Designing a minibinder against a DUF3969 family protein from Duganella

The target is a DUF3969 family protein from Duganella, with this sequence: MTRTSDPGQDFPPSAYAICNLLLLMPHLPLTTESEVDYGAADPALLVQLADAGDAALLIIHIGTAAVGRLLARAATDPFGEEELADVVESLGWLVAELNDLATVAHKISGRCRQLTYDYAPEIASSLPLAKP

The starting minibinder is: NSPFLSKGFKNFLTSLLQRAYDANKDVKKLKKKTKNKKDEKDFDDFFYMVKMTAEGIIAHLEEYGDDNEEVDKLIEKMKEILK

A model of the two together, with the target as the first chain:
Amino acid sequence: MTRTSDPGQDFPPSAYAICNLLLLMPHLPLTTESEVDYGAADPALLVQLADAGDAALLIIHIGTAAVGRLLARAATDPFGEEELADVVESLGWLVAELNDLATVAHKISGRCRQLTYDYAPEIASSLPLAKP
Amino acid sequence: NSPFLSKGFKNFLTSLLQRAYDANKDVKKLKKKTKNKKDEKDFDDFFYMVKMTAEGIIAHLEEYGDDNEEVDKLIEKMKEILK
Repeated sequence: MTRTSDPGQDFPPSAYAICNLLLLMPHLPLTTESEVDYGAADPALLVQLADAGDAALLIIHIGTAAVGRLLARAATDPFGEEELADVVESLGWLVAELNDLATVAHKISGRCRQLTYDYAPEIASSLPLAKP
Repeated sequence: NSPFLSKGFKNFLTSLLQRAYDANKDVKKLKKKTKNKKDEKDFDDFFYMVKMTAEGIIAHLEEYGDDNEEVDKLIEKMKEILK
């Protein structure tokens, strides 16, 4: 029996994807203040970043869609003019921020996957028929 | 030098959290007047993930951050946003 008695059920591992991405990113080596030196990074770190980036992208898209649906609903609510403007503004800024994060996640995942396409330590060790 | 002290990372993190928390406060106004609870739940689930992200990063910085004034400033800025 695992800890299934927590509030209903645990969130899936992907629920922490944004946290994982943000905690892993700062460990990437830098060549300058503005450039990441992906080639100097541990391949295992690159694989973790690619996985976290892909998972974060899904969550970001889900969040952006949720914001979009709330914006559509705000147009039909009997709001006062000021309340509607506040909601539209803050949700608009969140969409912009989410898209900026998605851009970063997409770039990181793509570069990390490109640099680790032939990183297969477990696959290589599982081909024993090559030589007795 | 803590990898969490780059200007880009600090700005990115604090801006994301500030925008999410501001949006959540304003969405509460919308919840009082909307009849569609599914749209509210989808946003609440997403916001919970942002909250976990913020709390997880603070916990990490408190445990593994150097005794460094800039790390302390980042932690305090994040905690203020979370209020």

Every structure and binding outcome here is a computed prediction, not a measurement.

What happens when the binder changes Arg19 to Val, Thr34 to Arg and Tyr48 to Phe? Arg19, in the first helix, rests on target Trp93, Leu94 and Glu97. Loop residue Thr34 grazes target Arg73 and Asp77, and Tyr48, in the second helix, meets target Phe11.

Predicted binding is about the same, so the starting design stays. Val19 keeps the same neighbours, Arg34 pairs with target Asp77 but approaches the positive Arg73, and Phe48 loses steady contact. Gains and losses may cancel.

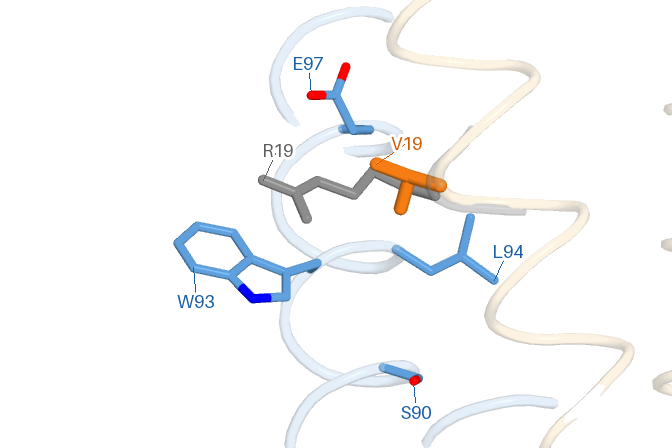
Binder Arg19 to Val, with the old side chain in gray, the new one in orange, and target Ser90, Trp93, Leu94 and Glu97 in blue. Here and below, any dashes link polar atoms that lie close in one sampled model; the text goes by what most predictions agree on, which may be fewer bonds.

What about Leu30 to Met and Asp39 to Glu? In the first helix, Leu30 lies against target Leu70, Ala74 and Phe79. In the second, Asp39 forms salt bridges with target Arg69 and Arg73.

The calculation sees little difference, and neither change is kept. Met30 adds target Val87, while Glu39 touches both arginines but bridges only to Arg73. Both changes preserve the side chain's character, which probably explains the tie.

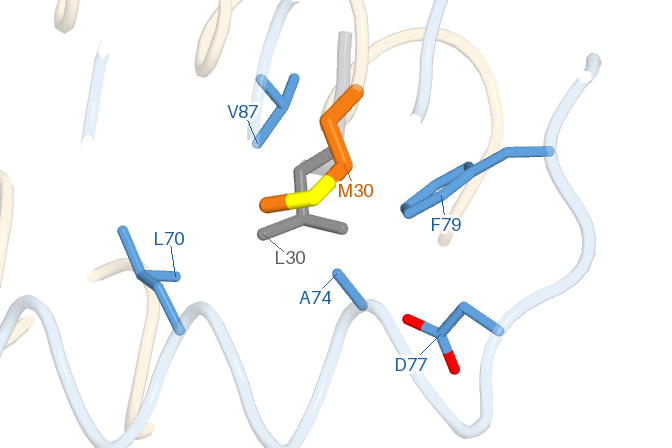
Binder Leu30 to Met, among target Leu70, Ala74, Phe79 and Val87.

How do Phe4 to Tyr, Ser15 to Lys and Phe43 to Met fare? Phe4, in the opening loop, touches target Leu23 and Pro26. First-helix Ser15 hydrogen bonds to target Glu97, and second-helix Phe43 sits against target Val67, Leu70 and Leu94.

This version is predicted to bind far worse than the start. Tyr4 gains hydrogen bonds and Lys15 a salt bridge, but Met43 trades target Leu94 for Ala66. The new polar contacts may not repay the loss of a well-fitted ring.

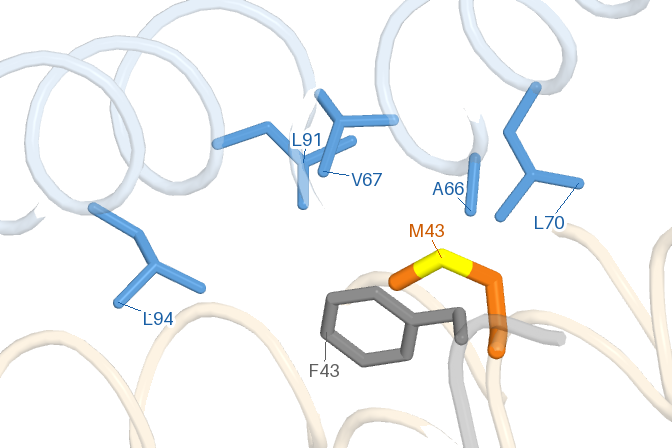
Binder Phe43 to Met, beside target Ala66, Val67, Leu70 and Leu94.

What do Arg19 to Ile and Asp26 to Tyr do in the first helix? Arg19 covers the patch around target Trp93, while Asp26 touches target Asp86 and Val87 and hydrogen bonds to Ser90.

The pair is strongly disfavored by the calculation. Both new residues keep their neighbours, but the hydrogen bond disappears, as do some contacts near the binder's N terminus. Since valine at position 19 is tolerated in the first round, the bulky Tyr26 is the likelier cause.

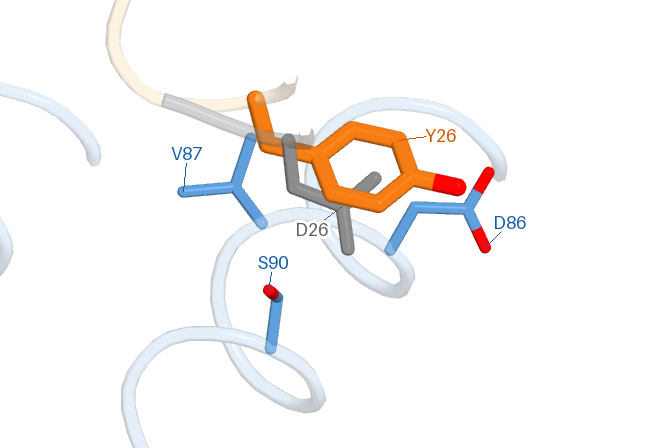
Binder Asp26 to Tyr, facing target Asp86, Val87 and Ser90.

What follows from Asn36 to Met, Phe43 to Leu and Phe46 to Thr? Loop residue Asn36 touches target Arg73. Phe43 lies on target Val67, Leu70 and Leu94, and nearby Phe46 on target Ile59, Gly63 and Leu98.

Together they are predicted to impair binding severely. Met36 reaches more of the target, but Leu43 only skims it, and Thr46 retains just target Leu98. Shrinking both rings probably leaves this hydrophobic surface poorly filled.

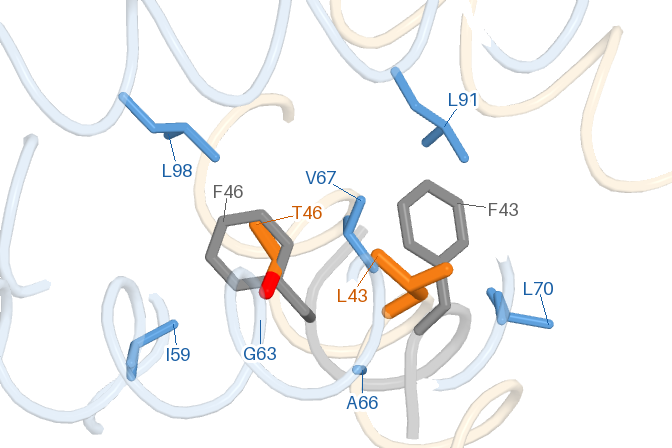
Binder Phe43 to Leu and Phe46 to Thr, with target Ile59, Gly63, Val67, Leu70 and Leu98.

And Ala23 to Thr, Asp26 to Ser and Met49 to Asp? First-helix Ala23 fits against target Ser90 and Leu94, Asp26 bonds to that same serine, and second-helix Met49 touches target Ala15 and Ile59.

The result is predicted to bind much worse. Thr23 and Ser26 both hydrogen bond to target Ser90, while Asp49 sits against target Tyr16 and Ile59. Putting a charge on that largely nonpolar patch is a plausible cost.

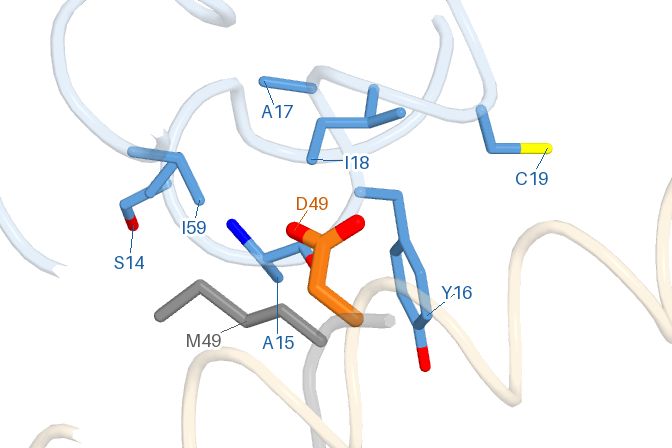
Binder Met49 to Asp, near target Ala15, Tyr16 and Ile59.

How does the design respond to Phe9 to Trp, Ala23 to Gln and Tyr48 to His? First-helix Phe9 meets target Leu22 and Pro26, Ala23 meets target Ser90 and Leu94, and Tyr48 meets target Phe11.

The calculation heavily disfavors this set. Trp9 bonds to the backbone of target Leu22, Gln23 lies against target Leu91 and Leu94, and His48 has no lasting partner. Position 23 may be short of room, as its binder neighbours Asp26 and Val27 also shed contacts.

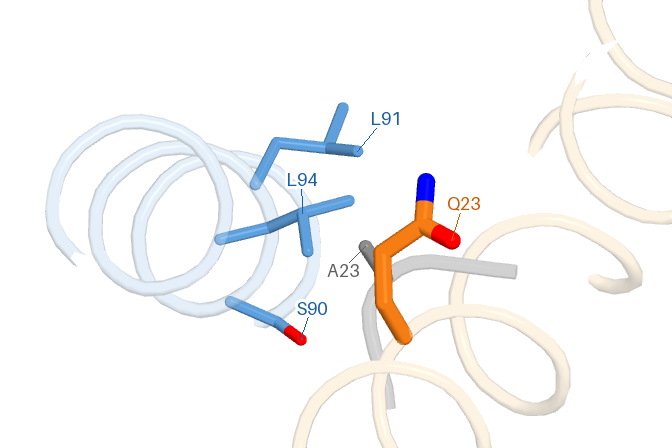
Binder Ala23 to Gln, against target Ser90, Leu91 and Leu94.

What if the first helix takes Ser15 to Trp, Arg19 to Lys and Lys29 to Tyr? Ser15 and Arg19 both contact target Glu97, and Lys29 forms a salt bridge with target Asp86.

These changes are predicted to impair binding. Trp15 touches target Glu97 without a hydrogen bond, Lys19 misses target Leu94, and Tyr29 gives up the bridge to lean on target Glu83. Several small losses may add up.

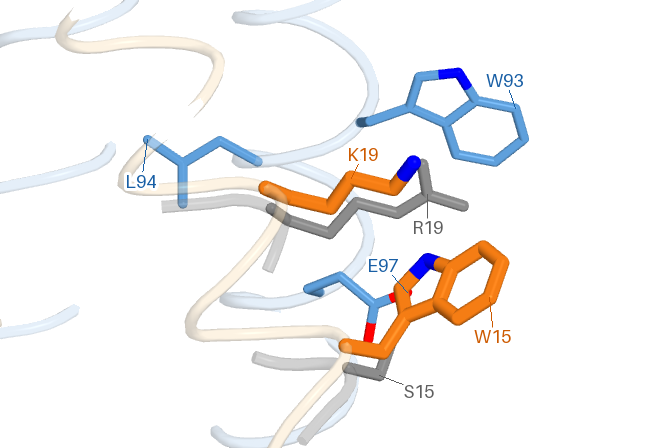
Binder Arg19 to Lys and Ser15 to Trp, beside target Trp93, Leu94 and Glu97.

Where do Arg19 to Glu and Lys33 to Trp lead? Arg19 lies along target Trp93, Leu94 and Glu97. Lys33, late in the first helix, touches target Phe79 and pairs with Glu83.

The design is predicted to bind worse. Trp33 spreads over target Leu70, Arg73, Ala74, Asp77 and Phe79, but loses the salt bridge and seems to displace binder Leu30. Glu19 puts an acid beside target Glu97, which may also hurt.

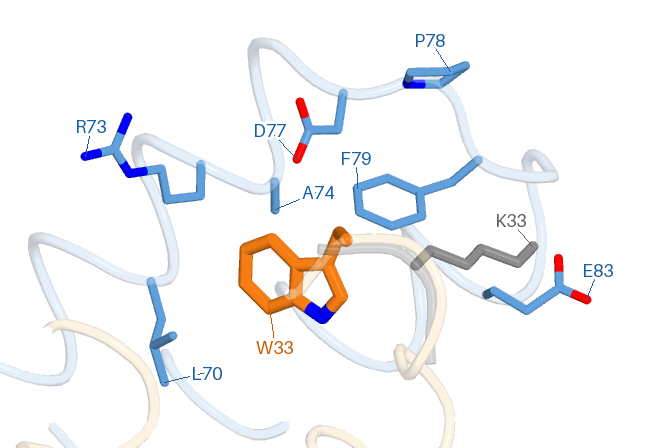
Binder Lys33 to Trp, among target Leu70, Arg73, Ala74, Asp77 and Phe79.

What comes of Arg19 to Gln with Ile57 to Gln? Arg19 occupies the patch around target Trp93, and second-helix Ile57 touches target Leu22 and Leu23.

Predicted binding is far worse. Gln19 keeps the arginine's partners, while Gln57 meets target Cys19 and Leu22, and the binder's N-terminal contacts rearrange. A polar amide may be a poor match for this leucine-rich spot.

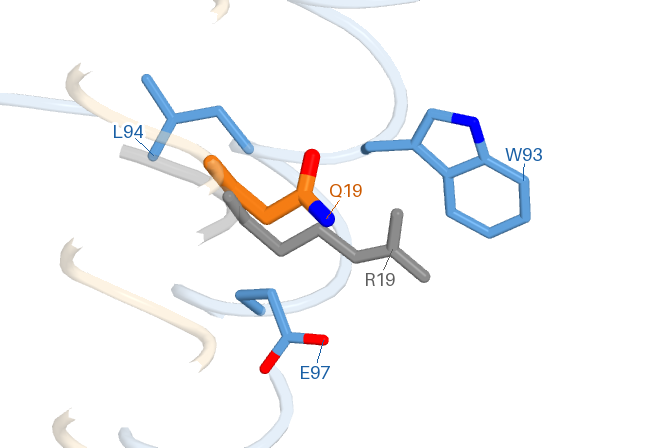
Binder Arg19 to Gln, with target Trp93, Leu94 and Glu97.

What is the effect of Phe4 to Ile and Met52 to Ser? Phe4 rests on target Leu23 and Pro26, and second-helix Met52 on target Tyr16.

This round is disfavored by the calculation. Ile4 only brushes target Pro26, and Ser52 makes no steady contact. Reduced hydrophobic coverage is the likely reason.

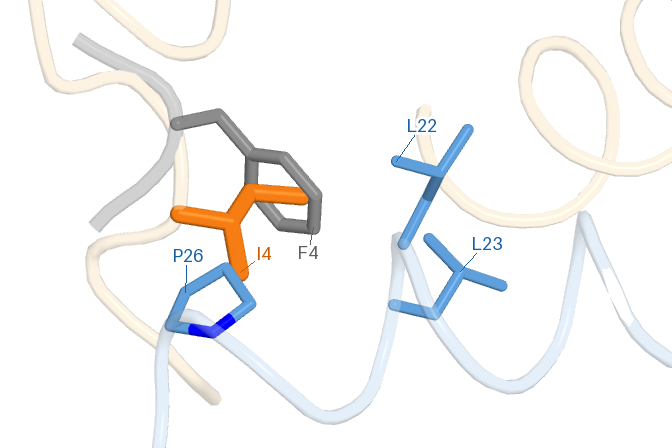
Binder Phe4 to Ile, near target Leu22, Leu23 and Pro26.

How about Lys29 to Val, Lys33 to Glu and Ile57 to Val? The lysines pair with target Asp86 and Glu83 respectively, and Ile57 touches target Leu22 and Leu23.

The prediction hardly moves, and the start remains the best design so far. Val29 touches target Glu83, Glu33 disengages, and Val57 keeps target Leu23. The lost salt bridges appear dispensable, perhaps because they are exposed to water.

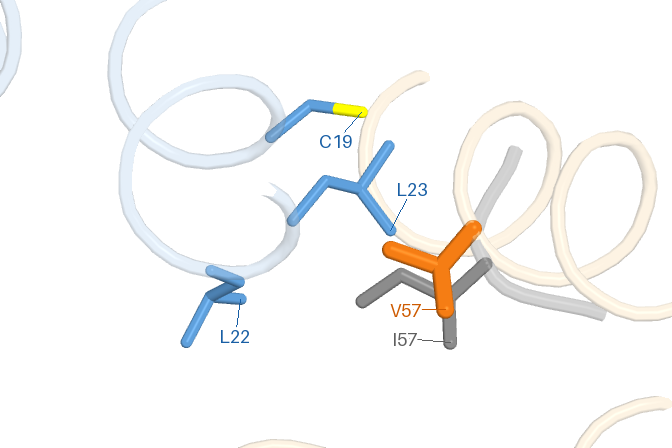
Binder Ile57 to Val, beside target Cys19, Leu22 and Leu23.

What do Asn36 to Lys and Asp39 to Gly bring? Asn36 touches target Arg73, and Asp39 bridges to target Arg69 and Arg73.

They are predicted to impair binding. Lys36 finds no stable partner, Gly39 scarcely reaches target Arg69, and binder Leu30 loses some packing. Added positive charge near the arginines could be responsible, as could glycine's tendency to loosen a helix.

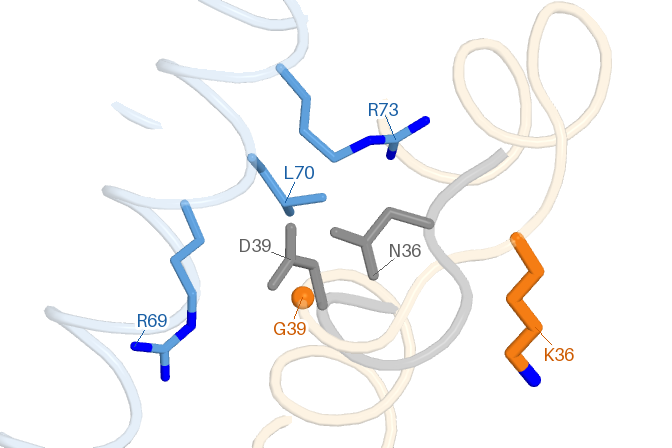
Binder Asp39 to Gly and Asn36 to Lys, facing target Arg69, Leu70 and Arg73.

What happens with Leu30 to Tyr, Lys38 to Glu and Asp39 to Asn? Leu30 lies on target Leu70, Ala74 and Phe79. Second-helix Lys38 sits close to the like-charged target Arg69, and Asp39 pairs with target Arg69 and Arg73.

This combination is predicted to bind better and becomes the best design so far, with all three changes carried forward. Tyr30 touches target Ala74, Gly80, Glu83, Leu84 and Val87 and hydrogen bonds to Asp77. Glu38 and Asn39 make no steady contact. The gain may come from the tyrosine's fit, relief of charge repulsion, or both.

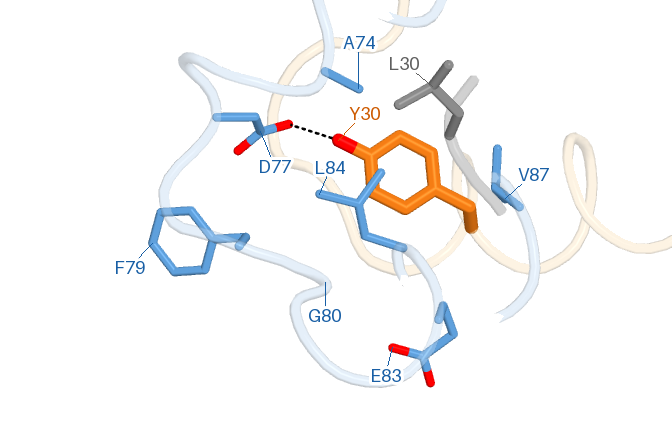
Binder Leu30 to Tyr, among target Ala74, Asp77, Gly80, Glu83, Leu84 and Val87.

On this new base, how do Arg19 to Trp and Asp42 to Ser fare? Arg19 still touches target Trp93, Leu94 and Glu97. Second-helix Asp42 meets target Ala66 and bridges to Arg69 and Arg73.

The calculation disfavors the pair, so it is dropped. Trp19 adds target Ser90, but binder Ala23 loses target Leu94, and Ser42 hardly reaches the target. Removing the arginines' acidic partner is a likely cost.

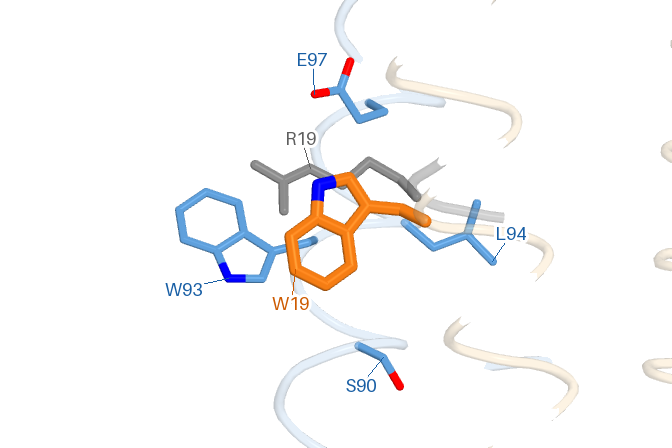
Binder Arg19 to Trp, against target Ser90, Trp93, Leu94 and Glu97.

What about Thr53 to Val and His60 to Phe in the second helix? Thr53 touches target Ile18 and Cys19, hydrogen bonding to the latter's backbone, and His60 touches target Leu23.

These are predicted to improve binding, and both join the best design so far. Val53 meets target Ile18 and Leu98, and Phe60 meets target Leu22. The binder also shifts, bringing its Phe4 from target Leu23 and Pro26 onto Met25 and Val36. Greasier side chains probably suit this surface, though their effects cannot be separated from each other or from the movement.

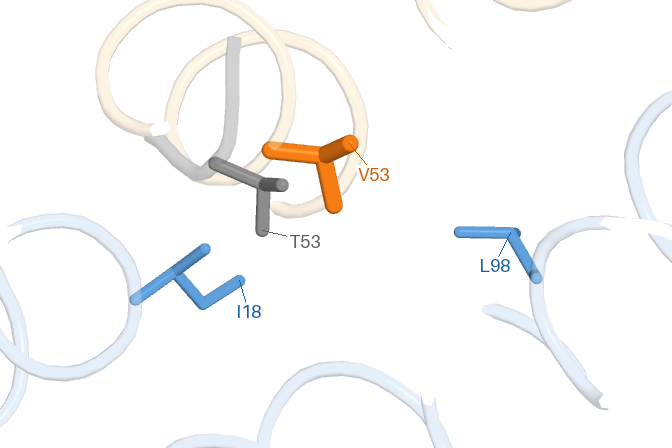
Binder Thr53 to Val, with the old binder laid onto the new pose, beside target Ile18 and Leu98.

What follows from Asn1 to Gln, Tyr30 to Leu and Met49 to Ala? The binder's terminal Asn1 grazes the target's Leu30 and Ser34. Tyr30 touches target Ala74, Gly80 and Val87 and bonds to Asp77, while Met49 now lies on target Ile59, Ile60, Gly63 and Leu98.

Predicted binding is roughly unchanged, and the changes are not kept. Gln1 makes a backbone hydrogen bond with target Ser34, binder Leu30 touches target Phe79, and Ala49 makes only faint contact. The contacts do not readily explain the tie, which cautions against treating Tyr30 as essential.

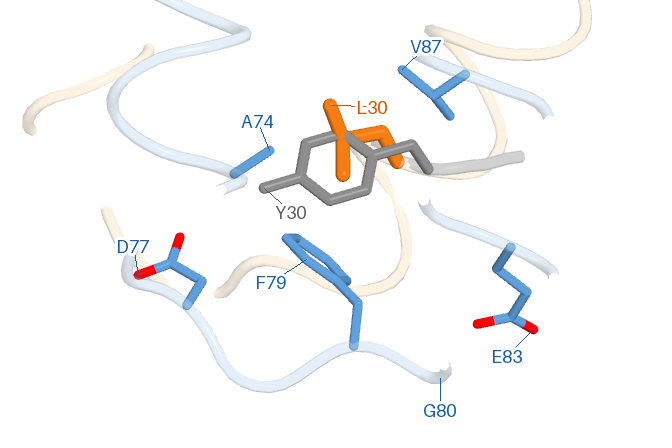
Binder Tyr30 to Leu, near target Ala74, Asp77, Phe79, Gly80 and Val87.

The best design overall carries Leu30 to Tyr, Lys38 to Glu, Asp39 to Asn, Thr53 to Val and His60 to Phe. It is predicted to bind far better than the start, with a confidently modelled interface.

Its sequence is: NSPFLSKGFKNFLTSLLQRAYDANKDVKKYKKKTKNKENEKDFDDFFYMVKMVAEGIIAFLEEYGDDNEEVDKLIEKMKEILK

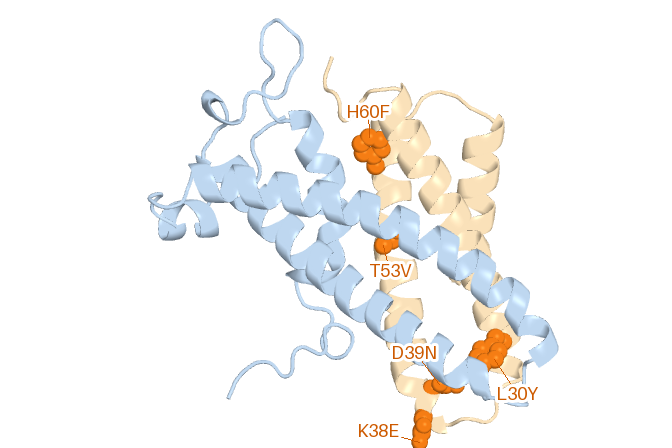
The final complex, with the target in pale blue, the binder in pale orange and the side chains that differ from the start as orange spheres.

The predictions favor a binder with a broad hydrophobic face, although every round combines changes, so each position's role is an inference. Binder Phe4, Phe9, Val53 and Phe60 cover the region around target Ile18, Leu22 and Met25, while binder Phe43 and Phe46 set rings against target Val67, Leu70, Leu91 and Leu94. Binder Phe12 and Leu16, never varied, extend that face to target Leu101.

Along the binder's first helix, the favored pattern has Ser15 and Arg19 at target Glu97, a small Ala23, and Asp26 bonding to target Ser90. Binder position 30 accepts tyrosine, leucine or methionine. Opposite target Arg69 and Arg73, the predictions favor acidic or neutral polar side chains, and binder Glu38, Asn39 and Asp42 all engage there in the final pose.

The calculations argue against replacing the binder's rings at 4, 43 and 46 with smaller side chains, enlarging 23 or 26, placing a charge at 49 or a polar group at 57, and stripping acids from beside the target's arginines without compensation. They also give little reason to chase a new hydrogen bond or salt bridge at the expense of hydrophobic fit.